# Side-chain replacements in a minibinder for a GYD domain-containing protein

The target is a bacterial GYD domain-containing protein, and the binder is a 94-residue minibinder. All structures and binding effects described here are computed predictions, not measurements.

Target sequence: MATYIILSKLGPHAFETPDGLKGIATLVREKLRKECPKATWVQSYGCMGSYDVVDIVESDDPQQIEKAVMIIRALGRSTTETLLATPWDEFLKAL

Starting binder: HRRVRLSREGAYERARDLIRKYAEKYRDDPELREALEELLEVAEEALEEPDSEERLLDMALAILEAEARFSSEEHAAVFLGLWQLFPEQVARLN

Predicted structure:
């Protein structure tokens, strides 16, 4: 089981109204649920700053994360950066 | 301040009409025409069950996926027009 942090920026044409954003978000969530059943969304955040959405996702299968990222980019009209994350104490212990 | 919005059935009827218009306009683009004919079939199935959340999600996802596939600026107006019929409908699902 590994943890991934998906950092997303909404594209310039991702939505024109608040309802458009809600609609896209709902559809992307449904697509992810159907296509990435081995990935678990631990938490998602709407953010201020350089990124618009932060997703904390767990999976044993990195290809589930790759598929999720492509769905977010293509259907969410977003750009992404994805981090493999290790709990800090675990990271230090492995040193 | 709410305004009168298209019913779900009304949105499907407008989508069907718009899809038919663009299928004729782009009849010389067989890949796009085929995708539009598939969308038309989805819209017609949704009209048979206008209260179905599953049909609404299927229709909206089909439009979004087609837009992603045919993302050139030339085709943007086709899918923008279709998408604008449904974001409020999907938003109502919470």
């Amino acid at each position: 089981m590994a943890t991934y942090i998906i950092l997303s920026k909404l594209g310039p044409h991702a939505f024109e109204t608040p309802d458009g954003l809600k609609g896209i978000a709902t559809l992307v969530r449904e697509k992810l649920r159907k296509e990435c059943p081995k990935a678990t969304w631990v938490q998602s955040y709407g953010c201020m700053g350089s990124y618009d959405v932060v997703d904390i996702v767990e999976s044993d299968d990195p290809q589930q994360i790759e598929k999720a990222v492509m769905i977010i980019r293509a259907l969410g009209r977003s750009t992404t950066e994805t981090l493999l994350a290790t709990p800090w104490d675990e990271f230090l212990k492995a040193l | 301040h709410r305004r009168v919005r298209l019913s779900r059935e009304g949105a499907y009827e407008r989508a069907r009409d718009l899809i038919r218009k663009y299928a004729e306009k782009y009849r010389d683009d067989p890949e796009l025409r085929e995708a539009l004919e598939e969308l038309l079939e989805v819209a017609e199935e949704a009209l048979e069950e206008p209260d179905s959340e599953e049909r609404l999600l299927d229709m909206a996802l089909a439009i979004l996926e087609a837009e992603a596939r045919f993302s050139s600026e030339e085709h943007a107006a086709v899918f923008l027009g279709l998408w604008q019929l449904f974001p409020e409908q999907v938003a109502r699902l919470n």

The binder engages through its third and fourth helices. Its Ala60, Leu61, Leu64, Trp83 and Val90 gather around target Leu27, while Glu65 and Glu67 form salt bridges with target Lys31 and Arg77. Each candidate carries replacements in the binder and is compared with the baseline, the best design so far.

## p.Glu67Asp

What happens when Glu67, the salt-bridge partner of target Arg77, is shortened to aspartate?

Predicted affinity decreases. No reliable pose emerges, so the cause is uncertain; keeping the charge is apparently not enough here.

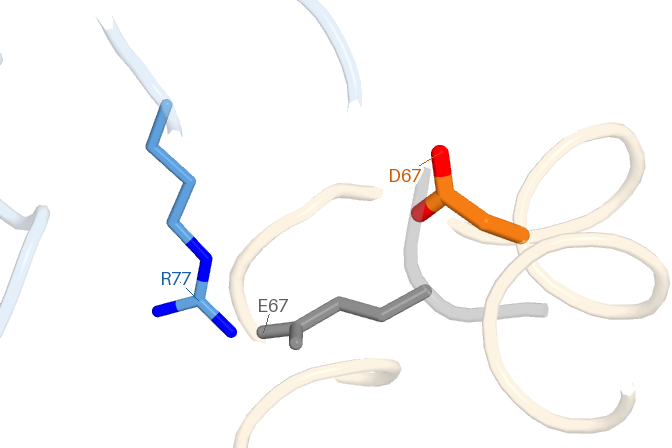
Binder p.Glu67Asp near target Arg77, overlaid on the earlier pose, with the old side chain gray, the new one orange and target residues blue. In every panel, a dashed line is a polar contact in that particular model; a bond that most other predictions lack is treated as absent in the text.

## p.Gln84Asn

Gln84 only grazes target Glu16. How does a shorter amide fare?

The replacement is computed to be unfavorable. The binder's placement becomes uncertain, which so faint a contact does not explain.

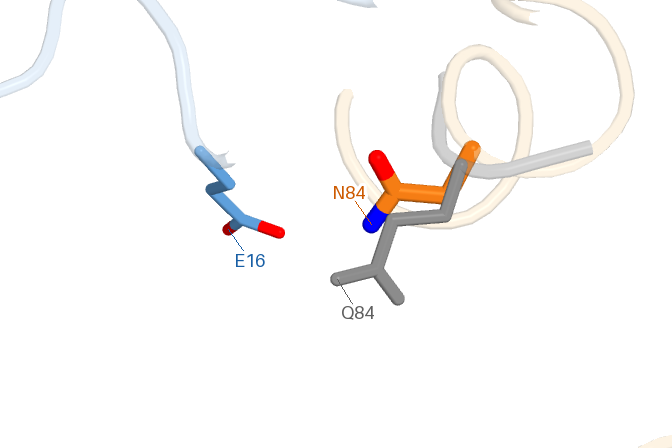
Binder p.Gln84Asn near target Glu16.

## p.Leu61Val, p.Glu65Ile and p.Glu88Gln

Leu61 touches target Leu27, Glu65 meets target Lys31 and Leu75, and Glu88 lies against the like-charged target Asp19. What if they become valine, isoleucine and glutamine?

This candidate is expected to be a weaker binder and has no dependable pose. Lost packing or charge pairing may outweigh any relief from repulsion, but the effects cannot be separated.

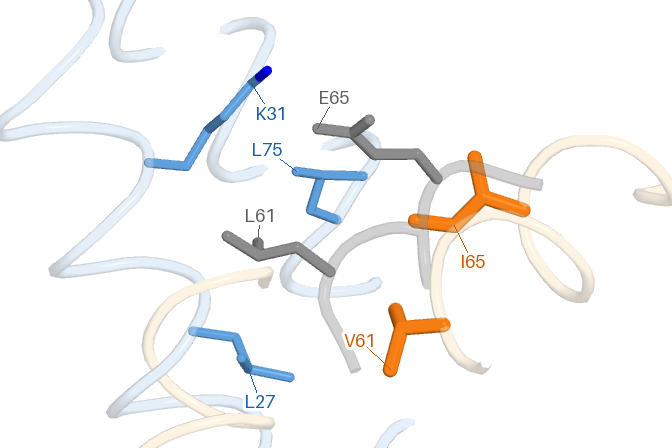
Binder p.Glu65Ile and p.Leu61Val on the earlier pose, near target Leu27, Lys31 and Leu75.

## p.Arg5Tyr, p.Glu65Thr and p.Ala91Arg

Loop residue Arg5 has no steady target contact, Glu65 pairs with target Lys31, and Ala91 touches target Lys22. What do tyrosine, threonine and arginine bring?

Predicted affinity decreases, and the complex is poorly defined. Removing a salt bridge and putting a positive charge near a lysine could both contribute.

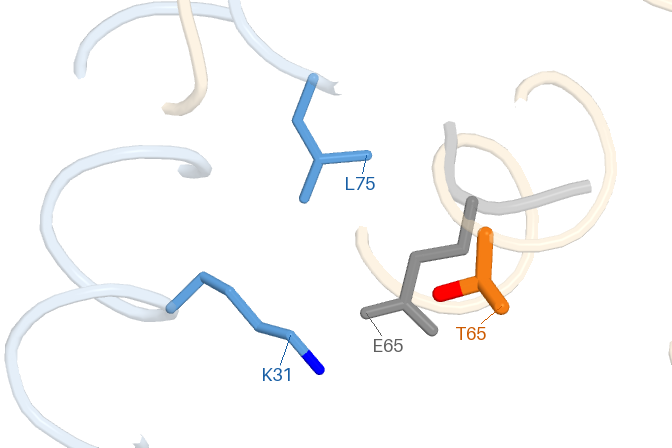
Binder p.Glu65Thr on the earlier pose, near target Lys31 and Leu75.

## p.Leu80Ala

Leu80, in the fourth helix, makes no lasting contact with the target. What does trimming it to alanine do?

The change is computed to be unfavorable. No convincing pose results, and direct contacts offer no explanation.

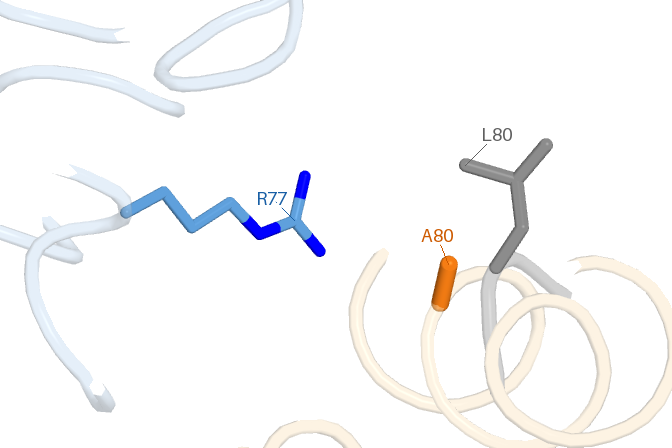
Binder p.Leu80Ala near target Arg77.

## p.Leu80Ala, p.Trp83Phe and p.Pro87Ala

Trp83 rests on target Gly23, Ile24 and Leu27, and Pro87 on target Asp19 and Gly20. What if phenylalanine and alanine replace them alongside p.Leu80Ala?

Predicted affinity increases, and this candidate becomes the baseline. The binder shifts: Phe83 meets target Ile24, Leu75 and Arg77, Ala87 covers target Gly20 and Gly23, and Ala80 brushes target Arg77. Binder Leu56 reaches target Leu27 as Leu61 and Leu64 leave it, and Glu65 loses its salt bridge. Smaller side chains may let the helix settle against the glycines, though no single replacement can be credited.

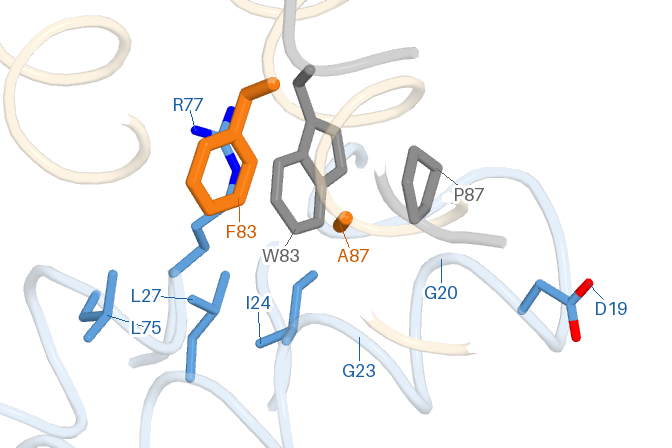
Binder p.Trp83Phe and p.Pro87Ala among target Asp19, Gly20, Gly23, Ile24, Leu27, Leu75 and Arg77.

## p.Glu54Lys, p.Glu67His and p.Glu88Asp

Glu54 skims target Lys34, Glu67 pairs with target Arg77, and Glu88 now hydrogen-bonds to target Thr17 beside Asp19. How do lysine, histidine and aspartate compare?

The candidate is expected to be a much weaker binder, with no trustworthy pose. Disrupted polar pairings are a plausible cause, but which matters most is unresolved.

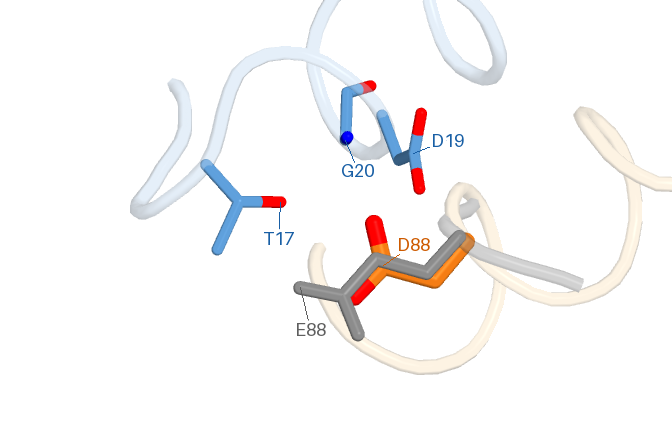
Binder p.Glu88Asp near target Thr17, Asp19 and Gly20.

## p.Leu57Tyr

Leu57 lies against target Leu27, Lys31 and Lys34. What is the effect of a tyrosine here?

Predicted affinity decreases. Tyr57 touches target Leu27, Glu30 and Lys31, while binder Phe83 loses target Leu75. The bulkier ring may disturb packing across the interface.

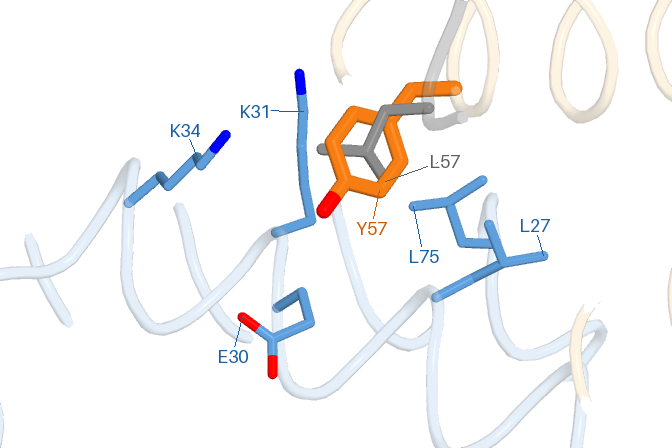
Binder p.Leu57Tyr with target Leu27, Glu30, Lys31, Lys34 and Leu75.

## p.Gln84Asn

On this baseline, Gln84 packs against target Phe15 and Glu16 and hydrogen-bonds to target Thr17 and the Glu16 backbone. What does asparagine do here?

Predicted affinity is essentially unchanged, and the baseline keeps glutamine. Asn84 still touches target Glu16 but hydrogen-bonds to target Arg77 instead, apparently an even trade.

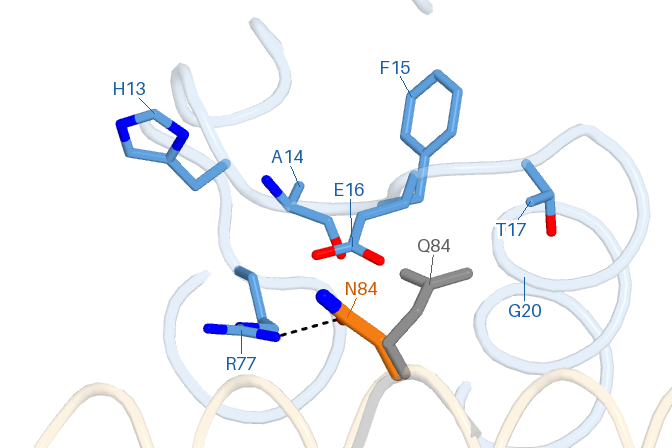
Binder p.Gln84Asn near target residues His13 to Thr17, Gly20 and Arg77.

## p.Glu54Asp, p.Gln84Glu and p.Ala87His

Glu54 is just within reach of target Lys34, Gln84 bonds to target Glu16 and Thr17, and Ala87 covers target Gly20 and Gly23. What follows from aspartate, glutamate and histidine?

The combination is computed to be unfavorable. Asp54 has no steady partner, Glu84 faces the like charge of target Glu16, and His87 sits on target Asp19 and Gly20. The binder shifts and regains some starting contacts, perhaps pushed by repulsion and added bulk.

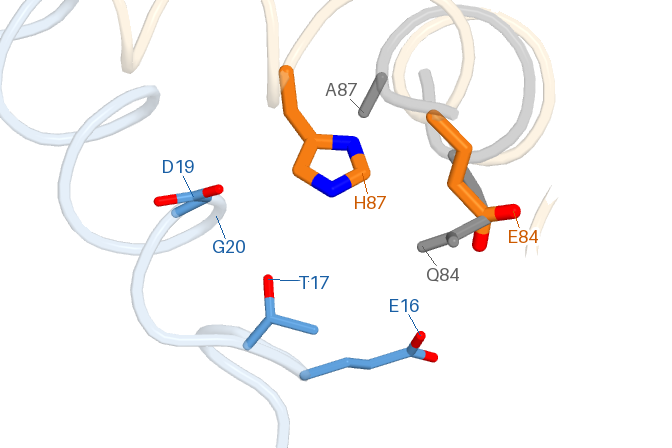
Binder p.Gln84Glu and p.Ala87His near target Glu16, Thr17, Asp19 and Gly20, with the old binder overlaid on the new pose.

## p.Leu64Arg

Leu64 makes a hydrophobic contact with target Leu75. What happens with arginine in its place?

This is expected to be a stronger binder and becomes the baseline. Arg64 packs against target Leu75 and Arg77 and hydrogen-bonds to the backbone of target Ala14 and Leu75. Its long stem probably preserves packing while its tip reaches carbonyl oxygens, outweighing the nearby positive charge.

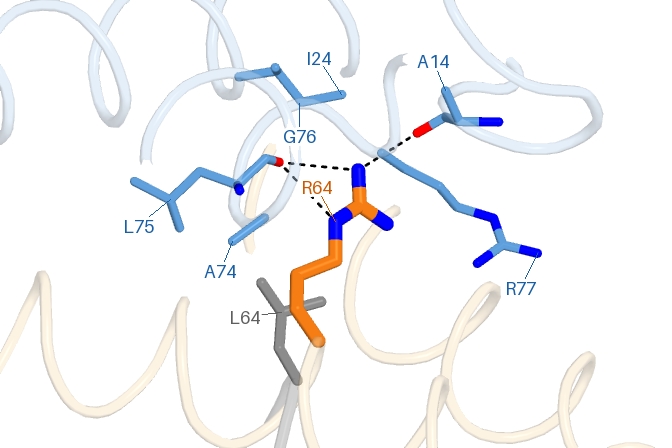
Binder p.Leu64Arg among target Ala14, Ile24, Ala74, Leu75, Gly76 and Arg77.

## p.Glu53Lys, p.Ala60His and p.Arg64Lys

Glu53 sits near target Glu30 and pairs with target Arg33, Ala60 touches target Leu27, and Arg64 bonds to the target backbone. What if histidine takes position 60 and lysine the other two?

Predicted affinity decreases sharply, and no clear pose remains. Histidine may crowd the leucine, and lysine may not reproduce arginine's branched hydrogen bonding, but neither is tested alone.

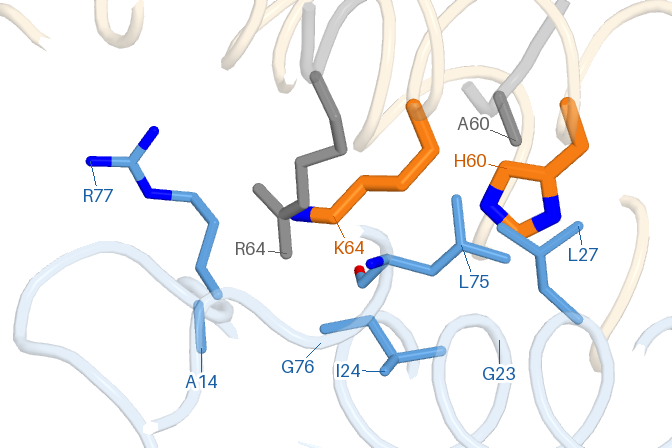
Binder p.Arg64Lys and p.Ala60His near target Ala14, Ile24, Leu27, Leu75 and Arg77.

## p.Gln84Asn

With Arg64 present, Gln84 still contacts target Phe15, Glu16 and Thr17. How does asparagine behave in this setting?

The replacement is computed to be favorable and joins the baseline. Asn84 hydrogen-bonds to the backbone of both target Glu16 and Thr17, and makes a further bond to Thr17. Given its earlier outcomes, the shorter amide seems to help only when its surroundings, now including Arg64, position it against this loop.

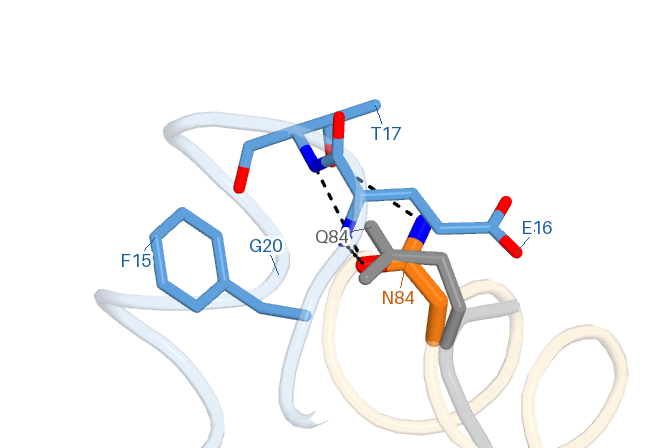
Binder p.Gln84Asn with target Phe15, Glu16, Thr17 and Gly20.

## p.Leu57Lys

Leu57 now packs against target Leu27, Glu30 and Lys31. What does a lysine make of these neighbors?

The candidate is expected to be a far weaker binder. Lys57 forms a salt bridge with target Glu30 but gives up the packing, and binder Asn84 loses its bond to the target Glu16 backbone. As with tyrosine, leucine's compact hydrophobic shape seems hard to replace.

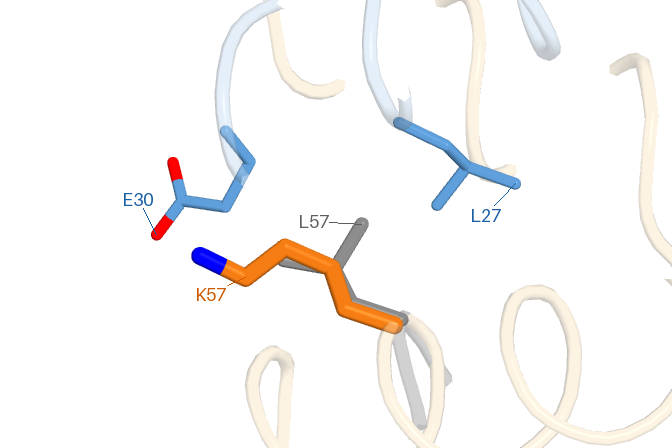
Binder p.Leu57Lys near target Leu27 and Glu30, with the old binder overlaid on the new pose.

## p.Glu53Asp, p.Glu67Asp and p.Ala91Tyr

Glu53 touches target Glu30, Glu67 pairs with target Arg77, and Ala91 meets target Asp19 and Lys22. What comes of shortening both acids and introducing tyrosine?

The set is computed to be strongly unfavorable. Asp67 keeps the salt bridge, but Asp53 loses contact and Tyr91 retains only target Lys22. Binder Leu57 also leaves target Leu27 and Lys31, suggesting that the combination loosens the packing.

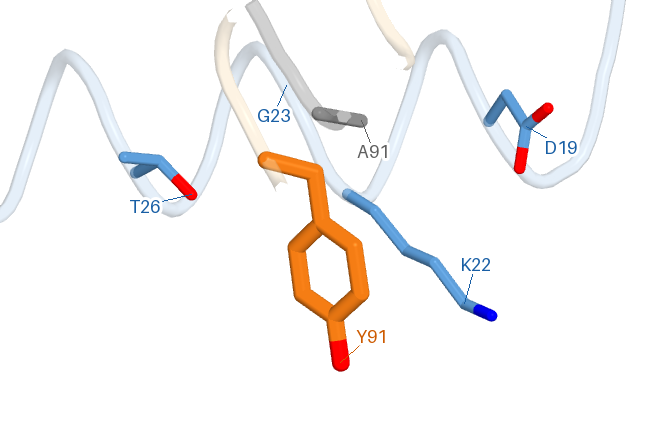
Binder p.Ala91Tyr near target Asp19, Lys22, Gly23 and Thr26.

## p.Phe83Val

Phe83 rests on target Ile24. How does the smaller, branched valine compare?

Predicted affinity decreases greatly, and the binder finds no well-defined position. Valine is probably too short to fill the ring's space.

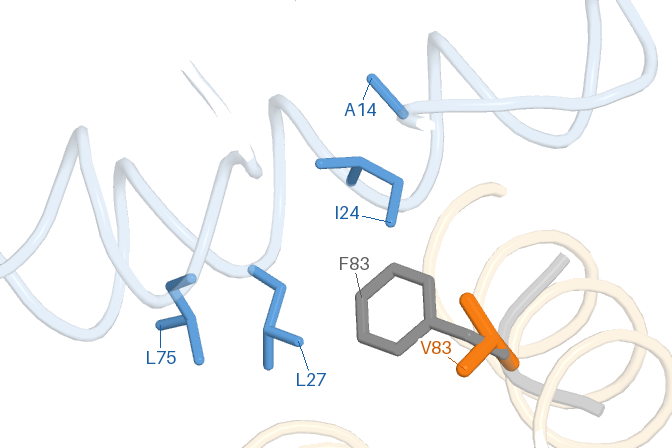
Binder p.Phe83Val near target Ala14, Ile24, Leu27 and Leu75.

## p.Gly81Asn

Gly81 has only a glancing contact with target Glu16. What does adding an amide side chain do?

The change is computed to be about neutral, so glycine stays. Asn81 hydrogen-bonds to target Glu16, but such a bond may merely substitute for bonds to water.

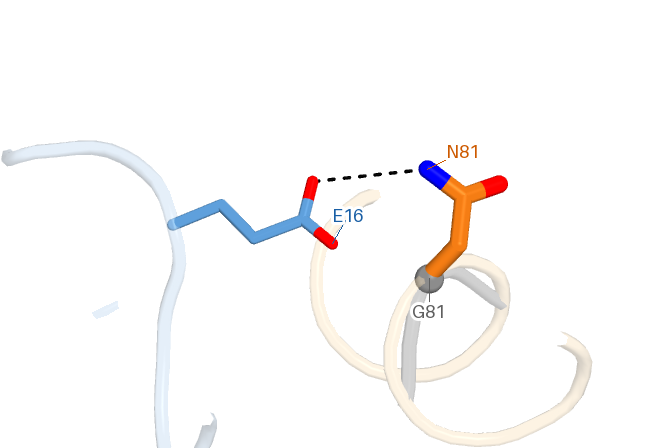
Binder p.Gly81Asn beside target Glu16.

## p.Leu32Val

Leu32, in the second helix, has no steady contact with the target. What happens when it becomes valine?

A much weaker binder is expected. Val32 makes no steady contact either, yet the pose shifts and binder Leu57 leaves target Leu27. Altered packing within the binder may be responsible.

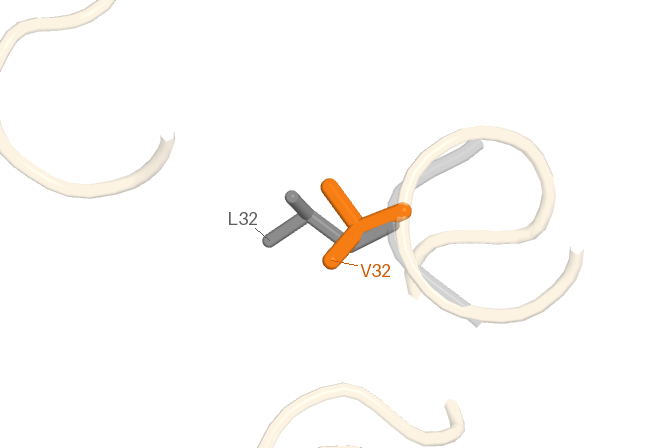
Binder p.Leu32Val, with the old binder overlaid on the new pose and no target residue close enough to draw.

## The resulting design

The best design carries p.Leu64Arg, p.Leu80Ala, p.Trp83Phe, p.Gln84Asn and p.Pro87Ala. Its interface is confidently modelled, and its predicted affinity is far above that of the starting binder.

Final binder: HRRVRLSREGAYERARDLIRKYAEKYRDDPELREALEELLEVAEEALEEPDSEERLLDMALAIREAEARFSSEEHAAVFAGLFNLFAEQVARLN

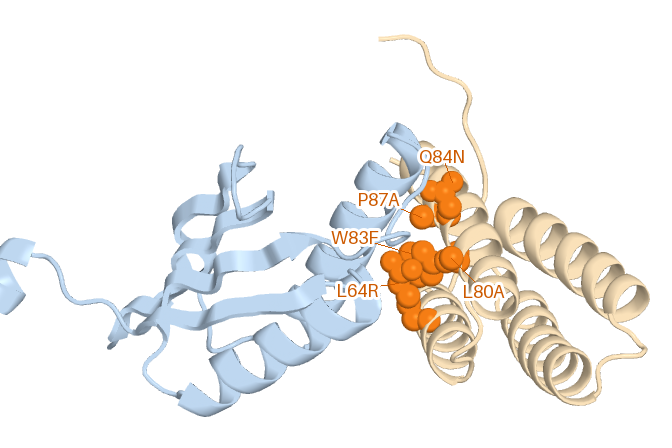
The whole final complex, with the target pale blue, the binder pale orange and side chains that differ from the start as orange spheres.

## What does this target want from a binder?

The predictions favor hydrophobic cover for target Leu27, supplied by binder Leu56, Leu57, Ala60 and Val90, with Phe83 on target Ile24 and Leu61 on target Leu75. Small residues at binder positions 87 and 91 appear to suit the target helix around Gly20 and Gly23.

They also favor polar groups that reach the target backbone: binder Arg64 to Ala14 and Leu75 and, with that arginine present, binder Asn84 to Glu16 and Thr17. Binder Glu67, Glu88 and Arg92 complete the interface at target Arg77, Thr17 and Asp19, respectively.

The predictions argue against tyrosine or lysine at binder position 57, and against valine at 83 or at 32, away from the interface. More tentatively, since these come only in combinations, they discourage bulk at 60, 87 and 91 and an acid at 84. An added salt bridge or hydrogen bond does not by itself ensure higher predicted affinity, and the same replacement can hurt, do nothing or help depending on its neighbors.